# Side-chain changes in a minibinder against a DUF192 protein

A phenylalanine at the start of a short helix is the most distinctive residue of this site on a DUF192 domain-containing protein from Bacillota. Several side chains of the starting design, an 82-residue helical minibinder, gathered around its ring. All structures and effects on binding described here were computed, and none was measured.

Target: MILRNLSTDEEIAHYIQSAYTFTKRLKGLMFTDELNSGYGLHILPCQSVHTHFMRYPIDVVYCNKSLYVIDIDENLPPGKFGKRRKGAHSVLELPTGTVAHSTLQIGHQLELR

Starting binder: GLSEEMFKEFASVPLPDLIEIARMLLEELEEFEEEEEGEEEREEFKEILKKFLEDPEEGKEELFMFIVEIIEAVAEEEAEQQ

Co-folded model of the target and the binder:
């Protein structure tokens, strides 16, 4: 899937994988060696994350049911808990630095296609 | 292969952190129960988490083995789709 910022008409990532079943959500990015630029994971349903068993830091984008951005954790290192985000219904896990090098902001609407 | 490396990484997590992970996972499973996923692995995982939280030393091995089994199954499925 391609991740686009509809609010700014920017393609953020081009290889977003889906974690929409329990088993895929449980696995997430655990025990993986890297997350390449332009890649990511969309986890649905989800409102909180942890980075235990991660081997690299990530950017975390919290979205509501309509894919509006409601909060962001940039550069979340391995072995941490993200805060629970009320109103979040899905999460995007992206390479660290993706948010900083994009137009993505809280309140923007995203699209996955 | 992957199970040996995962076991070492799992064993390196302090027990208090593993307990907090288990609490977070159980809360999320209960929060989204109404999404009606209906997966047997989901219900089994909830019971494993409850057992682990009741007696972490007793439940730790079952929790680990379940997670490994799920990760290996997902990794195999993903390899077949390439």
């Amino acid at each position: 899937m391609i991740l686009r910022n509809l609010s700014t008409d920017e393609e953020i990532a081009h290889y977003i994988q889906s974690a929409y079943t329990f088993t895929k959500r449980l696995k997430g990015l655990m025990f993986t060696d890297e997350l390449n630029s332009g890649y990511g994971l969309h986890i649905l349903p989800c409102q909180s994350v942890h980075t235990h068993f991660m081997r690299y830091p990530i950017d975390v984008v919290y979205c509501n049911k309509s894919l509006y951005v409601i909060d962001i954790d940039e550069n979340l290192p391995p072995g941490k808990f993200g805060k629970r985000r009320k109103g979040a219904h899905s999460v995007l896990e992206l390479p660290t630095g993706t948010v900083a090098h994009s137009t993505l902001q809280i309140g923007h609407q995203l699209e996955l296609r | 292969g992957l199970s040996e490396e995962m076991f070492k990484e799992f064993a390196s997590v302090p027990l208090p952190d593993l307990i907090e992970i288990a609490r977070m996972l159980l809360e999320e499973l209960e929060e989204f129960e109404e999404e009606e996923e209906g997966e047997e692995e989901r219900e089994e995982f909830k019971e494993i988490l409850k057992k682990f939280l009741e007696d972490p030393e007793e439940g730790k091995e079952e929790l680990f083995m379940f997670i490994v089994e799920i990760i290996e199954a997902v990794a195999e499925e993903e390899a077949e789709q390439q």

That phenylalanine, target F22, met the binder's second, third and fourth helices. The binder's first helix lay against target F31, F53 and R55, and its second ran along target S48, H50 and F81. Each mutant was made from, and compared with, the best design so far, called the incumbent.

## E37Y

E37Y was predicted to make the binder neither tighter nor looser, and the starting design remained the incumbent. This loop position had no steady contact with the target as glutamate or as tyrosine, so the added ring apparently had nothing to bury itself against.

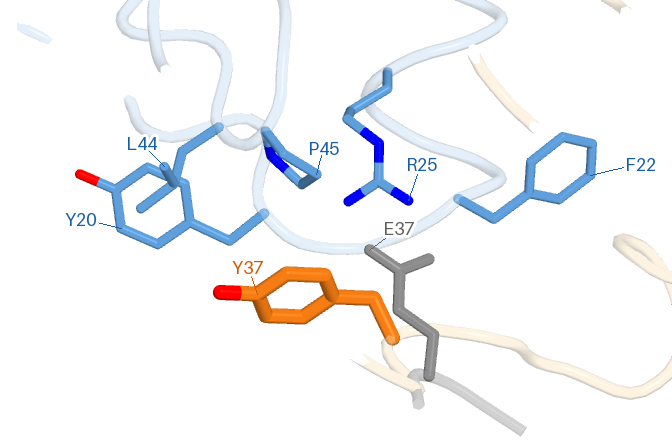
Binder change E37Y near target Y20, F22, R25, L44 and P45, with the old side chain gray, the new one orange and target residues blue. These views use one predicted model apiece and draw its polar contacts as dashes; only those that persist from model to model count as bonds in the text.

## G38D

The predicted effect of G38D on affinity was beneficial, and this mutant became the incumbent. The loop glycine had made no steady contact. Aspartate packed against target T21, F22 and T23, hydrogen-bonding to the backbone of F22 and T23 and to the T23 side chain. A short carboxylate suits the start of a helix, where backbone NH groups lack partners, so it probably acted as a cap. Binder E36 also engaged F22, while binder E39 let go of it.

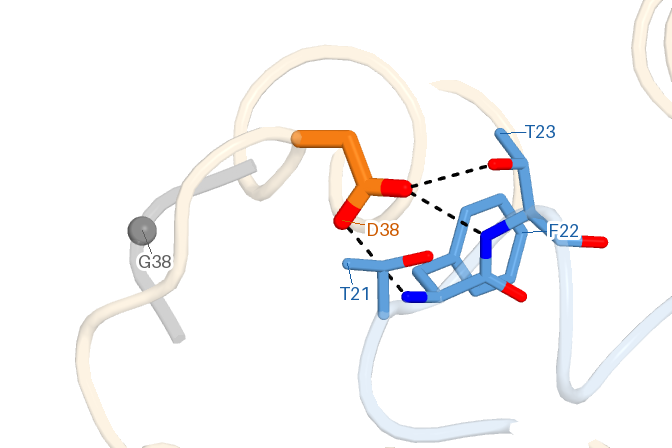
G38D with target T21, F22 and T23, the old binder overlaid on the new pose.

## M6Y, I21Y and E36G

The predicted effect of M6Y, I21Y and E36G was much weaker binding, and they were discarded. In the first helix, Y6 packed on target F31 as methionine had. In the second, Y21 hydrogen-bonded to target H50 and kept F81, but gave up the isoleucine's contact with H52. Glycine at loop position 36 lost the contacts with target F22 and the salt bridge to R25. Crowding by the rings or a looser loop could have been responsible.

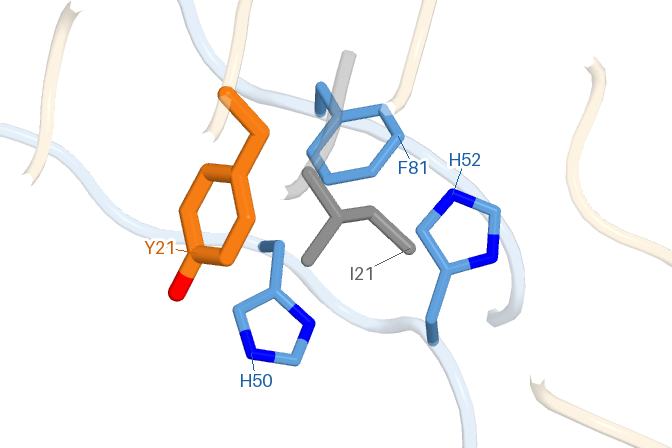
I21Y beside target H50, H52 and F81.

## F10M

Carrying F10M, the binder was expected to bind no differently from the incumbent, which was retained. The first-helix phenylalanine had touched target F31 and F53, whereas methionine touched only F53. A flexible hydrophobic chain seemed an adequate substitute for the ring.

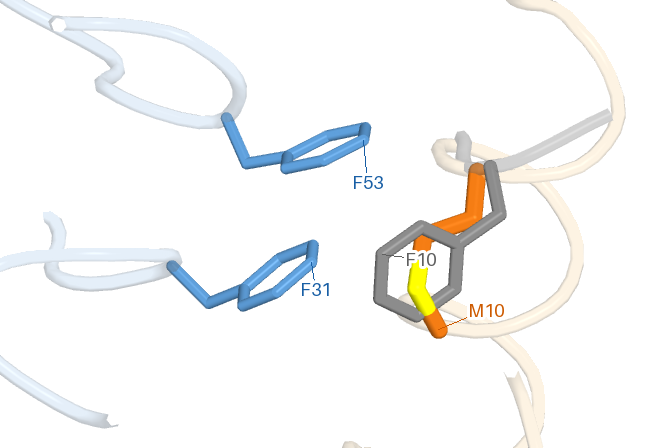
F10M beside target F31 and F53.

## L29F, D38N and E41V

L29F, D38N and E41V made the modelled binder looser and were not kept. Position 29 in the second helix and position 41 in the third still packed on target F22. N38, however, lost every steady contact that aspartate had made with target T21 through T23. A neutral amide should cap a helix less effectively than a carboxylate, making D38N a plausible cause, although it was not tested alone.

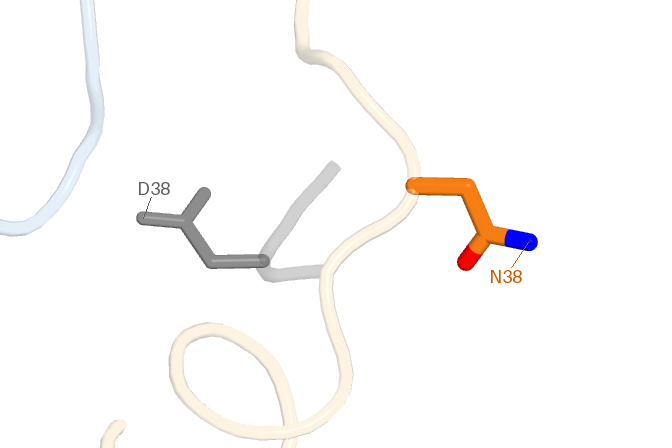
D38N, with the old binder overlaid on the new pose and no target residue near enough to draw.

## F10M, D17I and A75E

The computed effect of F10M, D17I and A75E on affinity was beneficial, and all three entered the incumbent. M10 again contacted target F53, and second-helix position 17 only grazed target H52 before and after. In the fourth helix, E75 packed on target K27, which alanine had scarcely reached, while binder E78 lost its salt bridge to that lysine. Since F10M alone had been neutral, the gain more likely involved the other changes, perhaps through a longer, acidic neighbor for K27.

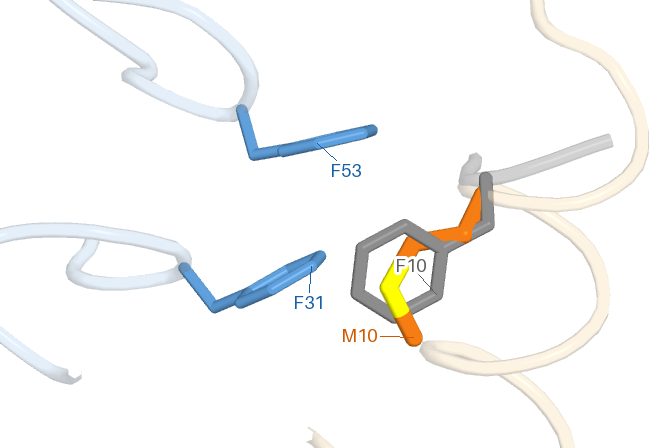
F10M in the triple mutant, with target F31 and F53.

## E20Y

E20Y was expected to weaken binding and was dropped. Both residues at this second-helix position packed on target F81, so the aromatic ring found no new partner. Binder M24 lost its contact with target V49, but the contacts offered little further explanation.

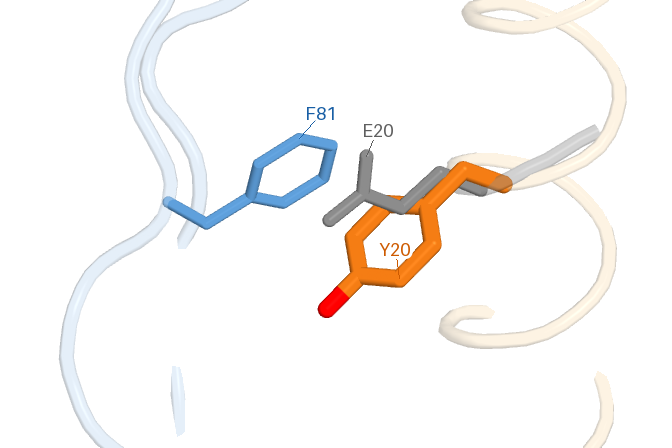
Binder change E20Y beside target F81.

## R42L, F66M and I71M

With R42L, F66M and I71M, the binder was predicted to be weaker than the incumbent, which stood. L42 in the third helix still touched target F22, but M66 in the fourth lost the phenylalanine's contact with it. M71 kept target K27 and exchanged F31 for L26 and M30. Binder E36 also released F22, suggesting that the changes together had loosened the enclosure around that ring.

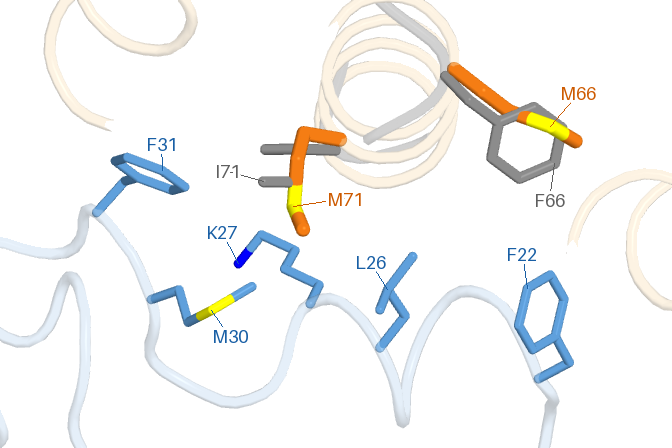
I71M and F66M with target F22, L26, K27, M30 and F31.

## L29I, E31M and F32L

L29I, E31M and F32L left the modelled binder neither tighter nor looser, and were not adopted. I29 still packed on target F22. At the end of the second helix, M31 replaced a salt bridge to target R84 with packing against it. In the following loop, L32 kept target P45 and C46 but lost Q47. This edge appeared tolerant, although opposing effects could have cancelled.

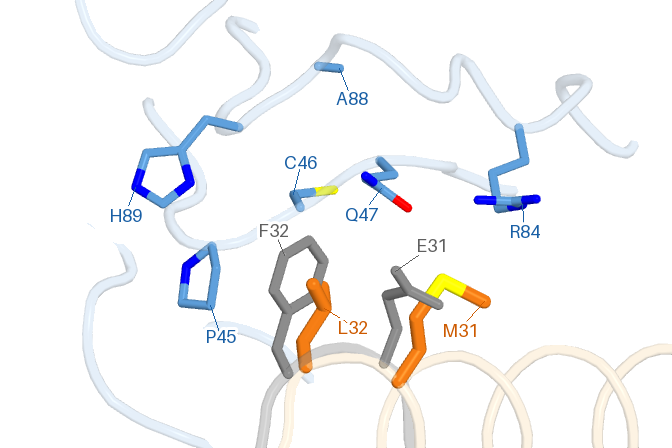
F32L and E31M with target P45, C46, Q47, R84, A88 and H89.

## E9D, E36S and F45Y

No effect on affinity was predicted for E9D, E36S and F45Y, so the incumbent stayed. The shorter D9 in the first helix kept target F31 but lost F53 and the salt bridge to R55. S36 made no steady contact, and third-helix Y45 kept target F22 while trading L26 for T23. Binder I17 and I21 gained packing, which may have compensated. Neither the R55 nor the R25 salt bridge seemed indispensable here.

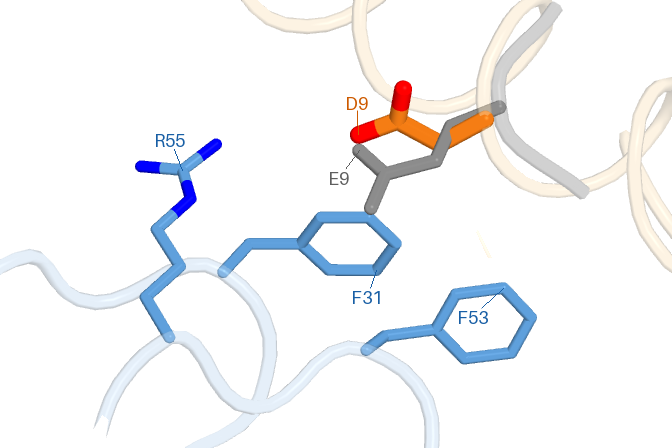
E9D beside target F31, F53 and R55.

## R42K

R42K was expected to make binding neither stronger nor weaker and was left out. Lysine packed on target F22 as arginine had, consistent with either long aliphatic stem being able to lie against the ring.

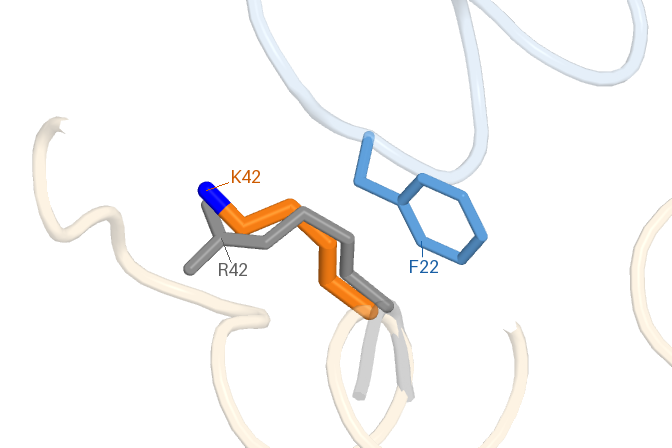
R42K beside target F22.

## E9D, E36Q and I70E

Carrying E9D, E36Q and I70E, the binder was computed to be far weaker than the incumbent, and the mutant was set aside. D9 retained the salt bridge to target R55 this time. Q36 left target F22, hydrogen-bonding to R25 and packing on P45. In the fourth helix, E70 hydrogen-bonded to target T23 but placed a charge against L26, where isoleucine had packed. Binder D38 lost its hydrogen bonds to T23. Because E9D and another replacement of E36 had been tolerated together, suspicion fell mainly on I70E.

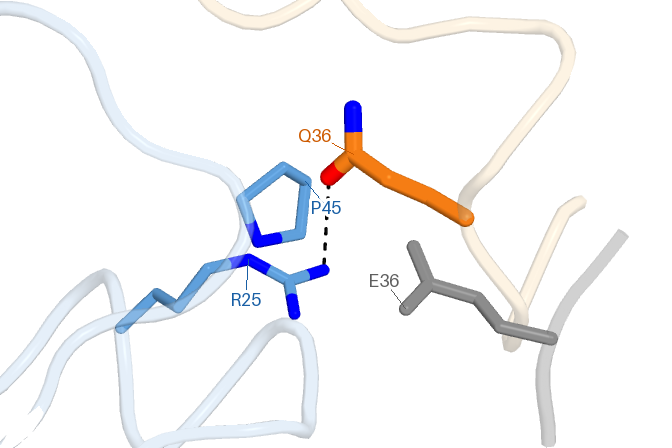
E36Q with target R25 and P45, the old binder overlaid on the new pose.

## E9R, E36M and I70F

E9R, E36M and I70F were predicted to make the binder much looser and were discarded. R9 set a positive charge close to target R55 in place of a salt bridge. M36 packed on target F22 and P45 without the glutamate's polar bonds. The bulkier F70 reached F22 as well as T23 and L26, and binder D38 again lost its bond to the T23 backbone. Charge repulsion and crowding near the cap were both plausible causes.

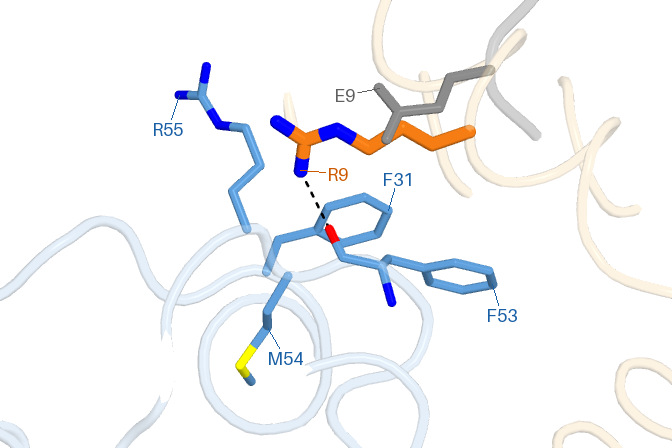
E9R with target F31, F53, M54 and R55.

## M24Y

The predicted effect of M24Y on affinity was beneficial, and it joined the incumbent. Methionine in the second helix had only packed against target S48, V49, H50 and F81. Tyrosine kept most of that packing and added hydrogen bonds to the S48 side chain and the backbone of S48 and V49. A ring tipped with a hydroxyl apparently suited this patch, where aromatic residues border an exposed loop backbone, even though binder E28 lost its bond to target Q47.

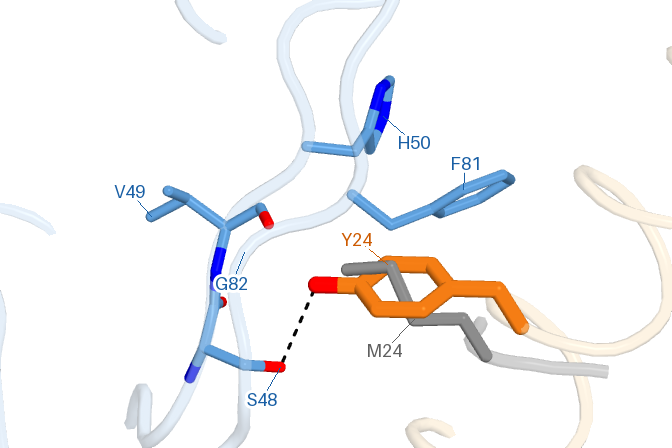
M24Y with target S48, V49, H50, F81 and G82.

## E37D

The expected effect of E37D was weaker binding, and it was not retained. The loop glutamate had only brushed target T21. Aspartate packed against it, while binder D38 lost that contact. The shorter acid may have disturbed its capping neighbor, but this small exchange did not clearly explain the result.

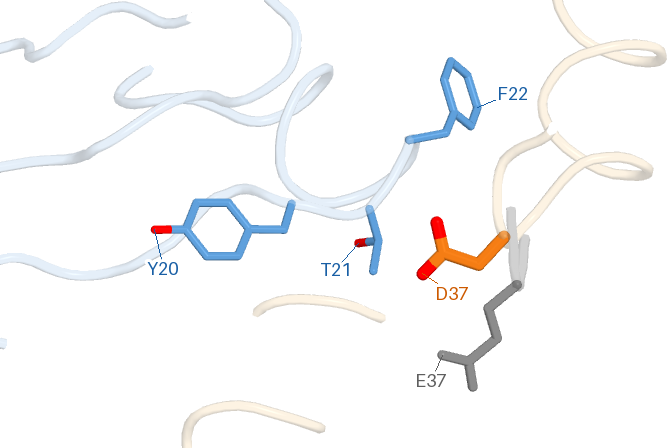
E37D near target Y20, T21 and F22.

## E41M

With E41M, the binder was predicted to bind more weakly than the incumbent, which was kept. Methionine packed on target F22 just as glutamate had, but binder D38 lost its T21 contact and its hydrogen bond to the T23 side chain. The earlier mutant containing E41V had also lost contacts at position 38, so a hydrophobic residue here may support the cap poorly.

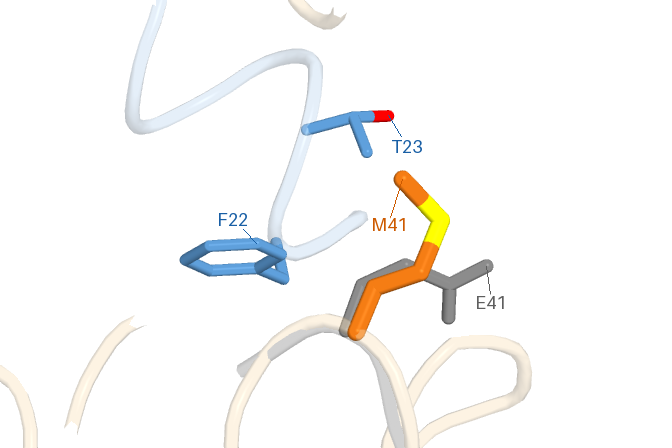
E41M beside target F22 and T23.

## E9L, R42K and E75G

E9L, R42K and E75G made the modelled binder looser and were not carried forward. L9 kept target F31 but could not form a salt bridge with R55, K42 still lay against target F22, and G75 hardly reached target K27. R42K had been neutral in an earlier background, which pointed toward the removal of the acids or glycine's tendency to destabilize a helix.

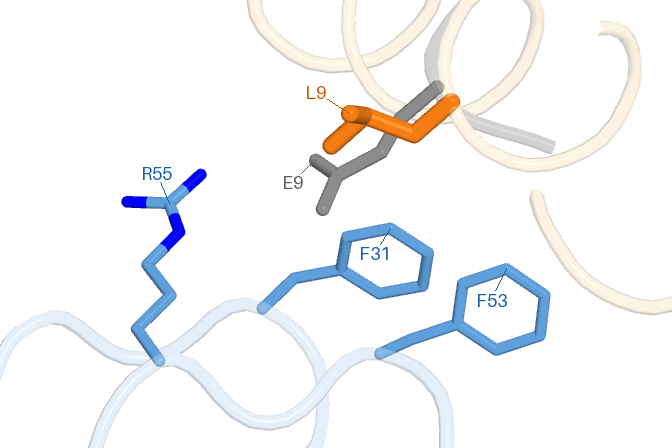
E9L beside target F31, F53 and R55.

## What the predictions favor

The best design combined F10M, D17I, M24Y, G38D and A75E. It was predicted to bind far better than the start, with a confidently modelled interface.

Final binder: GLSEEMFKEMASVPLPILIEIARYLLEELEEFEEEEEDEEEREEFKEILKKFLEDPEEGKEELFMFIVEIIEAVEEEEAEQQ

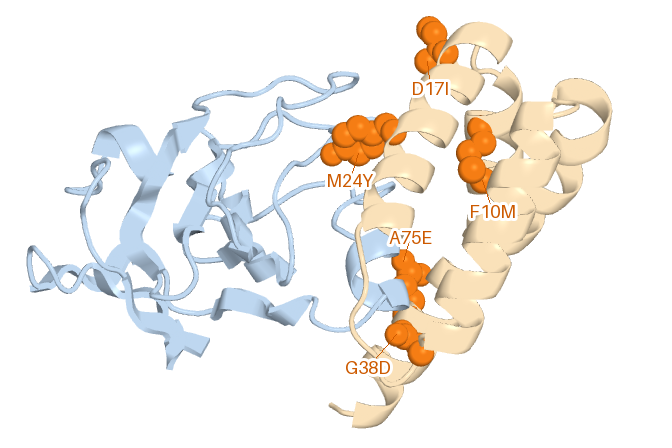
The final complex, with the target pale blue, the binder pale orange and side chains that differ from the start as orange spheres.

The predictions most clearly favored two features, each isolated by a single change: an aspartate at binder position 38 to cap the target helix at F22 and T23, and a tyrosine at position 24 to pack on target H50 and F81 while hydrogen-bonding to S48 and V49.

Around these, the modelled interface rested on hydrophobic packing. Binder L29, F45 and the stems of E41 and R42 surrounded target F22, while I70, I71 and V74 covered its helix. Binder M6, M10, V13 and I21 lay over the patch formed by target F31, H52 and F53. Acids at binder positions 9 and 75 complemented target R55 and K27, although the evidence for them came only from combined changes.

The predictions argued against E20Y and against E37D and E41M near the cap. Less certainly, they disfavored asparagine at binder position 38, charge or extra bulk at 70, a positive charge at 9 and tyrosine at 21. Added hydrophobic bulk was not enough by itself, and the clearest predicted gains came where a side chain supplied hydrogen bonds to the target's exposed backbone.